# Mutating a minibinder against a transcriptional repressor

Target, a transcriptional repressor from Actinomycetota (possibly one domain of it): MSCARPPRTGGSSTVAAGAGTTDLHRQVDERLRARDQRYTESRRQIVDALAANSGPVTLPTLLASAPSLAQSSAYRNLSVLEEAGIVRRLVHGADHAFYELAEDLTGHHHHLVCERCGSVQDFTLGARVEQSLDEAIDDLVRAKGFAARHHAIDIFGLCADCS

Starting minibinder, 89 residues: SAVEKILAAVKKELEEEIKKNGKKPKRGMGEDDFYYQLYKLIKKVAKKEKGDNVSEKELDEIMEEAMKYGEKNPELKEELKYLVRLVVN

The predicted pose of the binder on its target:
Amino acid sequence: MSCARPPRTGGSSTVAAGAGTTDLHRQVDERLRARDQRYTESRRQIVDALAANSGPVTLPTLLASAPSLAQSSAYRNLSVLEEAGIVRRLVHGADHAFYELAEDLTGHHHHLVCERCGSVQDFTLGARVEQSLDEAIDDLVRAKGFAARHHAIDIFGLCADCS
Amino acid sequence: SAVEKILAAVKKELEEEIKKNGKKPKRGMGEDDFYYQLYKLIKKVAKKEKGDNVSEKELDEIMEEAMKYGEKNPELKEELKYLVRLVVN
């Protein structure tokens, strides 16, 4: 008889079983179906590639991660995914646009933007800091009658390669 | 020549939008961003010309040919990049 201890709860099991990935694909499928779109293999490959990368990626990086995806159809598929709220497209005057999964699929995070090369890096703030920021934003927008949905902090400067 | 007709229609659409709005270009536009915006304009023009029956396969073929055509016709590609920058940026 194994010790009567239950297996680890939640987080480890979720990560090990791929429950977060399964939930991701379910949410994506639901959003696409809501727009009368299919969750095709090409779109799944894009979502998988974005989920596997830490931070936003350029189209060349995305195509390298999904070698069966033709470049011409990638623009159509990314457009469909963006319109369905699955993918965000980040453009800050760089040579390339960057793509990432939408914040409500992956968690709230912010960006460091290089003004020279246009590179974009993710960063997060601590939960306490985020709560304080949310409260300040709520106070500000409530008086103005603005219905805030989310916020993003873009910090502009020079990356290590450009400084 | 179907690609040429689509690209000419895209150019005309961009020129009309610029006349109406007097937009100024924002900071640069990378090639991937240009192609993304070009795809959206091709889709819009194709639907105007052929209605809602334009298939995804047709759009992919037009986009692929437009990319090849731009490689062979760099002056047109740069002209389209300029016009797209004025409209979307």
């Amino acid at each position: 008889m194994s010790c009567a201890r239950p297996p680890r709860t939640g987080g480890s099991s979720t990560v090990a079983a791929g429950a977060g990935t399964t939930d991701l694909h379910r949410q994506v499928d639901e959003r696409l179906r809501a727009r009368d779109q299919r969750y095709t293999e090409s779109r799944r490959q894009i979502v998988d590639a974005l989920a596997a990368n830490s931070g936003p990626v350029t189209l060349p990086t995305l195509l390298a991660s999904a070698p069966s995806l033709a470049q011409s159809s990638a623009y159509r598929n990314l457009s469909v995914l963006e319109e369905a709220g699955i993918v965000r497209r980040l453009v800050h005057g760089a040579d390339h646009a960057f793509y990432e999964l939408a914040e409500d699929l992956t968690g709230h995070h912010h960006h460091l933007v290089c003004e020279r090369c246009g590179s974009v890096q993710d960063f997060t703030l601590g939960a306490r800091v985020e709560q304080s920021l949310d409260e300040a934003i709520d106070d500000l927008v409530r008086a103005k009658g603005f219905a805030a949905r989310h916020h993003a902090i873009d910090i502009f400067g020079l990356c290590a390669d450009c400084s | 020549s179907a690609v040429e007709k689509i690209l000419a229609a895209v150019k005309k659409e961009l020129e009309e939008e610029i006349k109406k709005n007097g937009k100024k270009p924002k900071r640069g536009m990378g090639e991937d961003d240009f192609y993304y915006q070009l795809y959206k304009l091709i889709k819009k023009v194709a639907k105007k010309e052929k209605g809602d029956n334009v298939s995804e396969k047709e759009l992919d073929e037009i986009m692929e040919e437009a990319m090849k055509y731009g490689e062979k016709n760099p002056e047109l590609k740069e002209e389209l990049k300029y016009l797209v920058r004025l409209v979307v940026n």

The site centres on a target helix bearing Ser72, Tyr75, Arg76, Ser79 and Glu82. Nearby on the target lie nonpolar Leu59, Pro60 and Leu63, strand residues Arg89 and Tyr99, and a loop from Val91 to Ala97. The binder meets this surface with helices 2 and 3.

All structures and binding outcomes here are computed predictions, without experimental support.

## Step 1: Y35G

Q: Say we engineer Y35G into the binder. Gain, loss, or no real change in predicted binding?

A: No real change. Binder Tyr35, in helix 2, rests against target Tyr75, which glycine hardly reaches. That packing seems dispensable here. The starting design remains the running best.

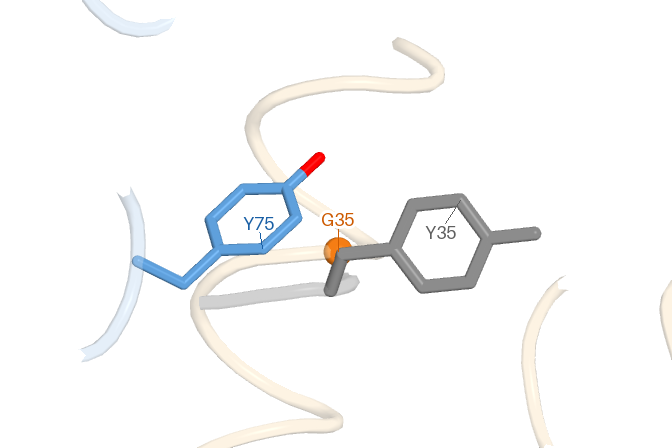
Y35G beside target Tyr75, with the old side chain gray, the new orange and target residues blue. Each close-up shows one of several predicted models, with close polar atoms joined by dashes; only those that persist from model to model count as bonds in the text.

## Step 2: D32G

Q: How would you characterise the impact of D32G on the modelled bound state?

A: It is stabilised. Binder Asp32, in helix 2, lies against target Leu59 and His96, hydrogen-bonding to the latter. Glycine only grazes target Leu59 and Pro60, but binder Asp33, Tyr36 and Lys40 gain contacts with target Tyr99, Leu59 and Glu82, respectively. Removing a charge beside a nonpolar patch may let the helix settle better. D32G is carried forward.

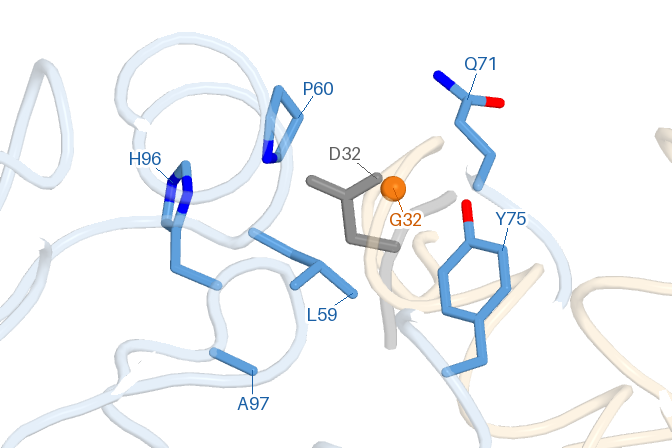
D32G with target Leu59, Pro60 and His96.

## Step 3: Y35L

Q: Is Y35L predicted to weaken or strengthen the binder's grip?

A: Weaken it, greatly. Binder Tyr35 leans on target Tyr75, whereas the leucine variant cannot be placed reliably. Since glycine is tolerated in step 1, leucine's branched shape may matter more than the missing ring. Tyr35 stays.

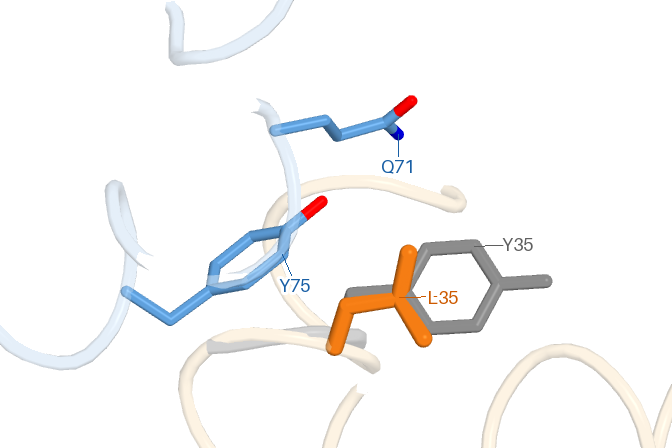
Y35L near target Gln71 and Tyr75.

## Step 4: Y36A

Q: Does Y36A reduce the binder's predicted affinity?

A: Yes, sharply. From helix 2, binder Tyr36 nestles among target Leu59, Tyr75, Leu78, Ser79 and Tyr99, hydrogen-bonding to Glu82 and the Ser79 backbone. Alanine keeps only glancing contacts, probably leaving a gap, and has no hydroxyl for those bonds. Tyr36 stays.

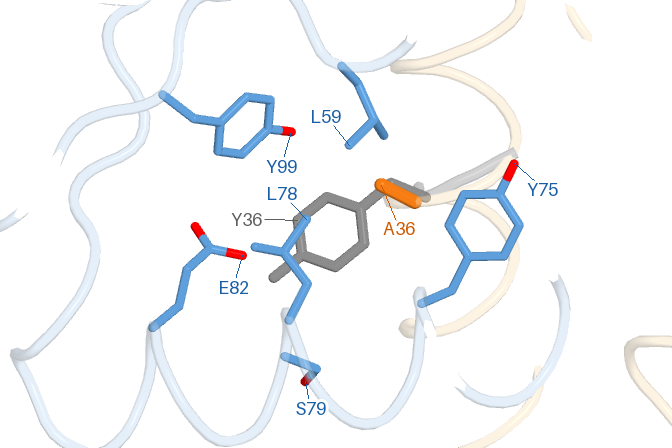
Y36A amid target Leu59, Tyr75, Leu78, Glu82 and Tyr99.

## Step 5: Y39E

Q: Would Y39E be expected to bind any differently from the running best?

A: Yes, far more weakly. Binder Tyr39, in helix 2, covers target Tyr75, Arg76 and Ser79. With glutamate, no dependable binding arrangement emerges. Despite the nearby arginine, this position seems to need nonpolar packing more than charge. The mutation is dropped.

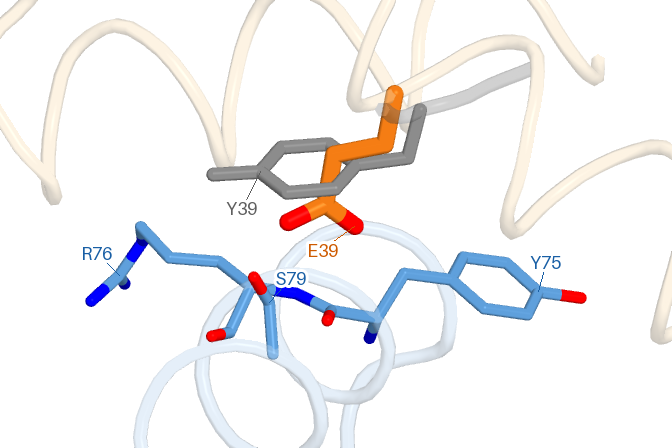
Y39E laid onto the earlier design's pose, with target Tyr75, Arg76 and Ser79.

## Step 6: G28P+G32H

Q: Should G28P+G32H be considered a downgrade in predicted binding?

A: No, an upgrade. Where binder Gly32 offers little, His32 packs against target Leu59, Pro60 and Leu63 and hydrogen-bonds to Tyr75. In the binder's loop, Gly28 brushes target Asp95, while Pro28 makes no lasting contact. Binder Asp33 loses its salt bridge to target Arg89. Histidine may fill the patch and proline may stiffen the loop, but their contributions cannot be separated. Both are carried forward.

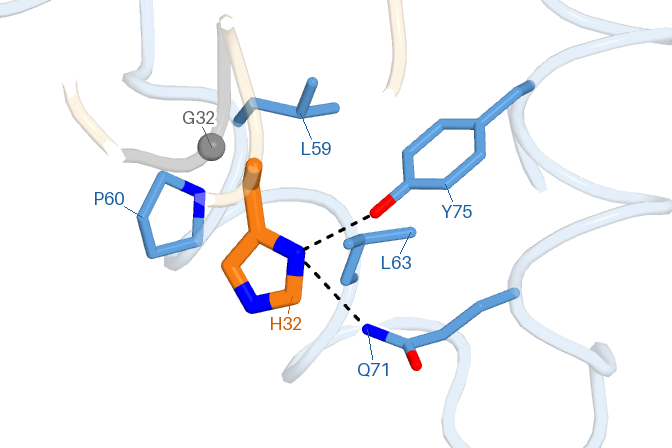
G32H with target Leu59, Pro60, Leu63 and Tyr75.

## Step 7: H32D

Q: Say we introduce H32D. Gain, loss, or no real change in computed binding?

A: Loss. Binder position 32 exchanges the target's nonpolar patch and Tyr75 hydrogen bond for contact with target His96. Binder Asp33 regains its bridge to target Arg89, apparently too little compensation. As in step 2, aspartate seems ill suited here. His32 stays.

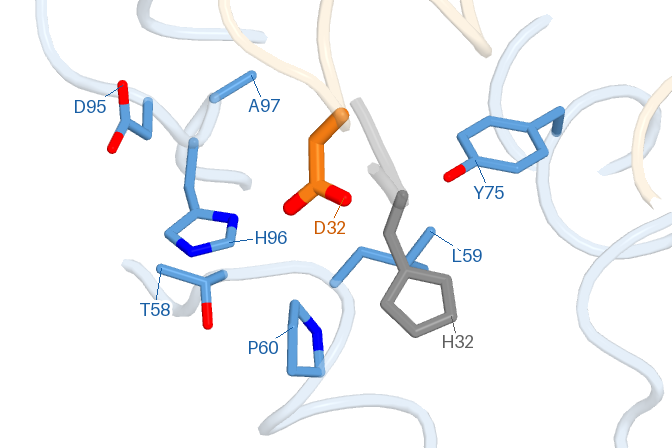
H32D with target Leu59, Pro60, Tyr75 and His96.

## Step 8: H32D+Y35G

Q: What is the impact of H32D+Y35G on the modelled bound state?

A: It is strongly destabilised. Of binder His32's target partners, aspartate retains only Pro60, and binder Gly35 scarcely reaches target Tyr75. The pair fares worse than H32D alone, suggesting that binder Tyr35 matters more here than in the starting design. Neither mutation is kept.

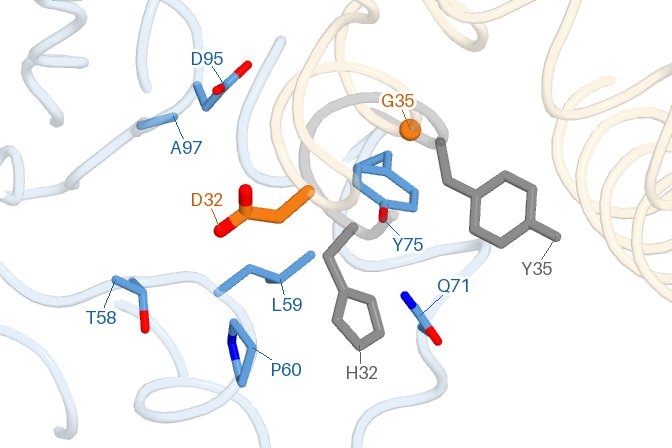
H32D+Y35G near target Leu59, Pro60 and Tyr75.

## Step 9: H32M+D33Y

Q: Does H32M+D33Y weaken or strengthen the predicted grip?

A: It weakens it severely. In the running best, binder His32 covers the nonpolar patch, and its helix neighbour Asp33 hydrogen-bonds to the backbone of target Ala97. The variant has no trustworthy placement, so contacts cannot show which mutation is responsible. Both are dropped.

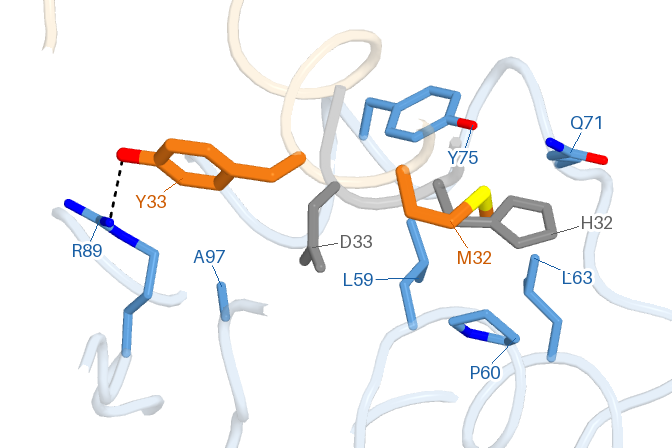
H32M+D33Y with target Leu59, Tyr75, Arg89 and Ala97.

## Step 10: M67T

Q: Does M67T reduce the computed affinity?

A: Yes, it seems to decrease. Binder Met67, in helix 3, lies against target Gln71 and Ser72, while threonine holds no stable contact. It is probably too short to span the gap. Met67 stays.

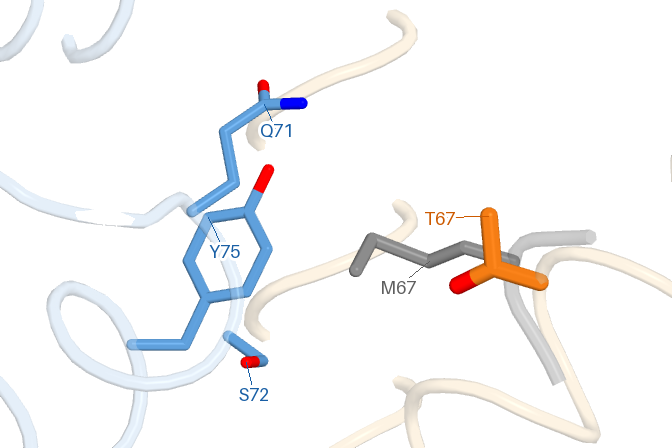
M67T opposite target Gln71, Ser72 and Tyr75.

## Step 11: E56R

Q: Would E56R be predicted to bind any differently from the running best?

A: Yes, much more weakly. Binder Glu56, in helix 3, forms salt bridges with target Arg43 and Arg76. Arginine still touches target Arg76 but puts positive charge near both it and target Arg38, probably turning attraction into repulsion. Glu56 stays.

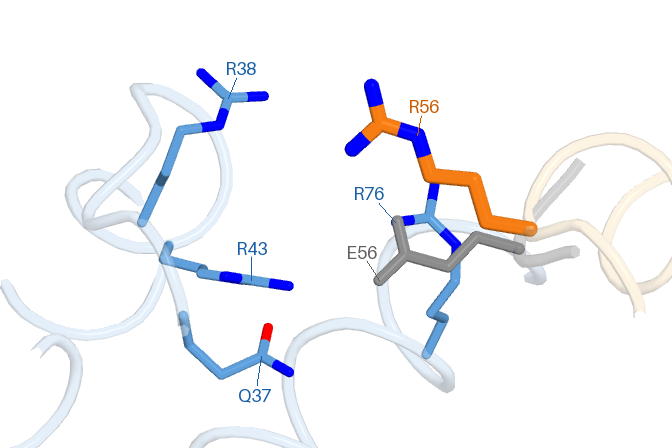
E56R among target Arg38, Arg43 and Arg76.

## Step 12: D33E

Q: Is D33E a predicted downgrade from the running best?

A: Yes, a downgrade. Binder Asp33 bonds to the backbone of target Ala97, whereas the longer glutamate pairs with target Arg89. Meanwhile, binder His32 loses target Leu63, and binder Tyr36 shifts from target Leu59 to Arg89. The salt bridge seems to come at the expense of nonpolar packing. Asp33 stays.

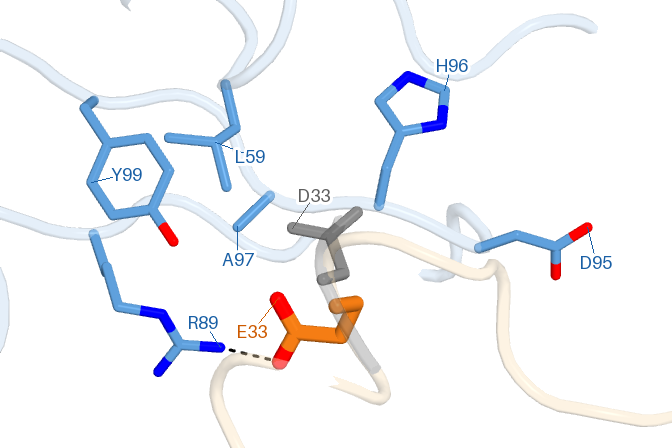
D33E with target Leu59, Arg89 and Ala97.

## Step 13: Y39M

Q: Say we build in Y39M. Gain, loss, or no real change in predicted binding?

A: A large gain. Like tyrosine, binder Met39 contacts target Tyr75 and Arg76, but it touches Ser72 in place of Ser79. Binder Lys43 now hydrogen-bonds to target Ser79. Farther away, target Asp95 gains packing from binder Pro28 and a backbone hydrogen bond from binder Gly30, while losing its bridge to binder Arg27. A slimmer, flexible nonpolar side chain may let the whole binder seat better. Y39M is carried forward.

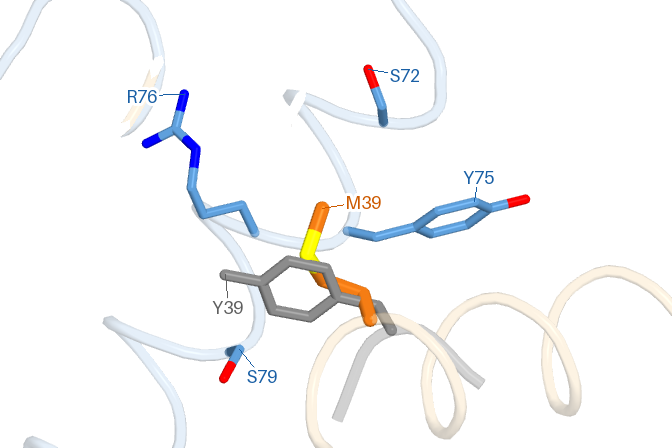
Y39M against target Ser72, Tyr75, Arg76 and Ser79.

## Step 14: M39Y+N89Q

Q: How would you characterise the effect of M39Y+N89Q on the computed bound state?

A: It is destabilised. Binder position 39 moves from target Ser72 back to Ser79, and the contacts just gained by binder Pro28, Gly30 and Lys43 disappear. At the binder's C-terminus, Gln89 rests on target Val91, which Asn89 only skims. Step 13 points to the reversion as the likely cause, though N89Q is untested alone. Neither is kept.

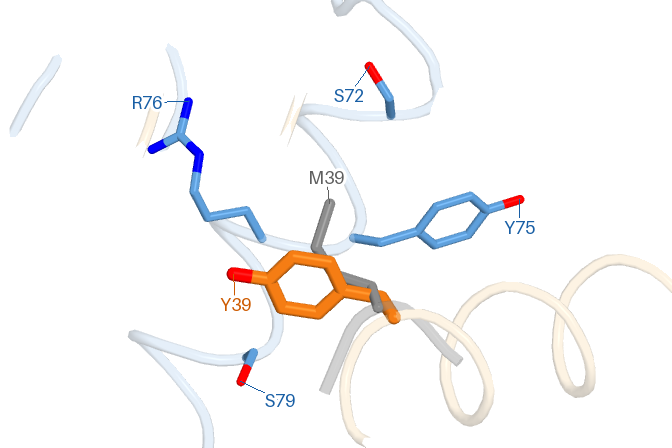
M39Y against target Ser72, Tyr75, Arg76 and Ser79.

## Step 15: R27Q+L59V

Q: Is R27Q+L59V expected to weaken or strengthen the grip?

A: Weaken it, by a wide margin. Binder loop residue 27 only brushes the target's loop, before and after, and binder residue 59, in helix 3, contacts target Arg76 as either leucine or valine. These direct contacts explain little. Elsewhere, binder Pro28 and Gly30 lose target Asp95, and binder Asp60 loses target Ser72, but neither mutation can be singled out. Both are dropped.

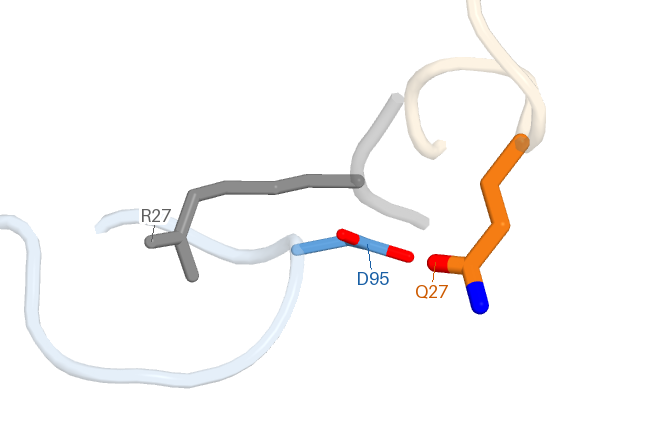
R27Q near target Asp95, with the old binder laid onto the new pose.

## The resulting design

The overall best comes from step 13. It carries G28P+D32H+Y39M relative to the start and is predicted to bind far better, with a confidently modelled interface.

Final sequence: SAVEKILAAVKKELEEEIKKNGKKPKRPMGEHDFYYQLMKLIKKVAKKEKGDNVSEKELDEIMEEAMKYGEKNPELKEELKYLVRLVVN

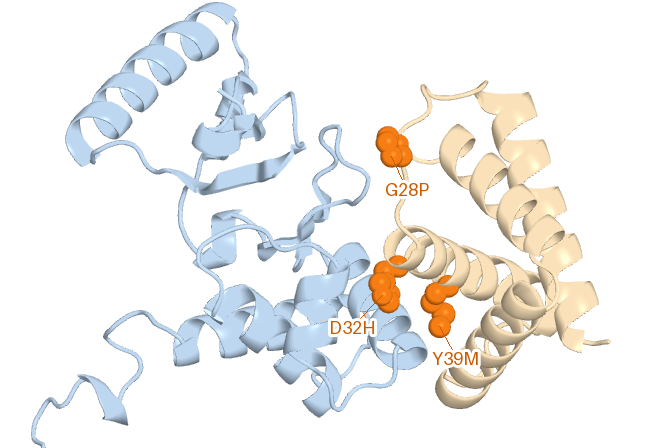
The final complex, with the target pale blue, the binder pale orange and side chains that differ from the start as orange spheres.

## What this target wants

On binder helix 2, the predictions favor tyrosine at 36, packing broadly while bonding to target Glu82, and flexible, nonpolar methionine at 39 against target Tyr75 and Arg76. They favor histidine at 32 over the target's nonpolar patch, accompanied by proline at 28, and the shorter acid, aspartate, at 33. On helix 3, they favor negative charge at 56 facing the target's arginines and a long side chain at 67.

They disfavor aspartate at binder position 32, leucine at 35, truncation at 36, glutamate at 39, positive charge at 56, and the pairs H32M+D33Y and R27Q+L59V. Glycine at 35 appears tolerable only in some backgrounds, and a salt bridge to target Arg89 does not seem worth losing packing around target Leu59.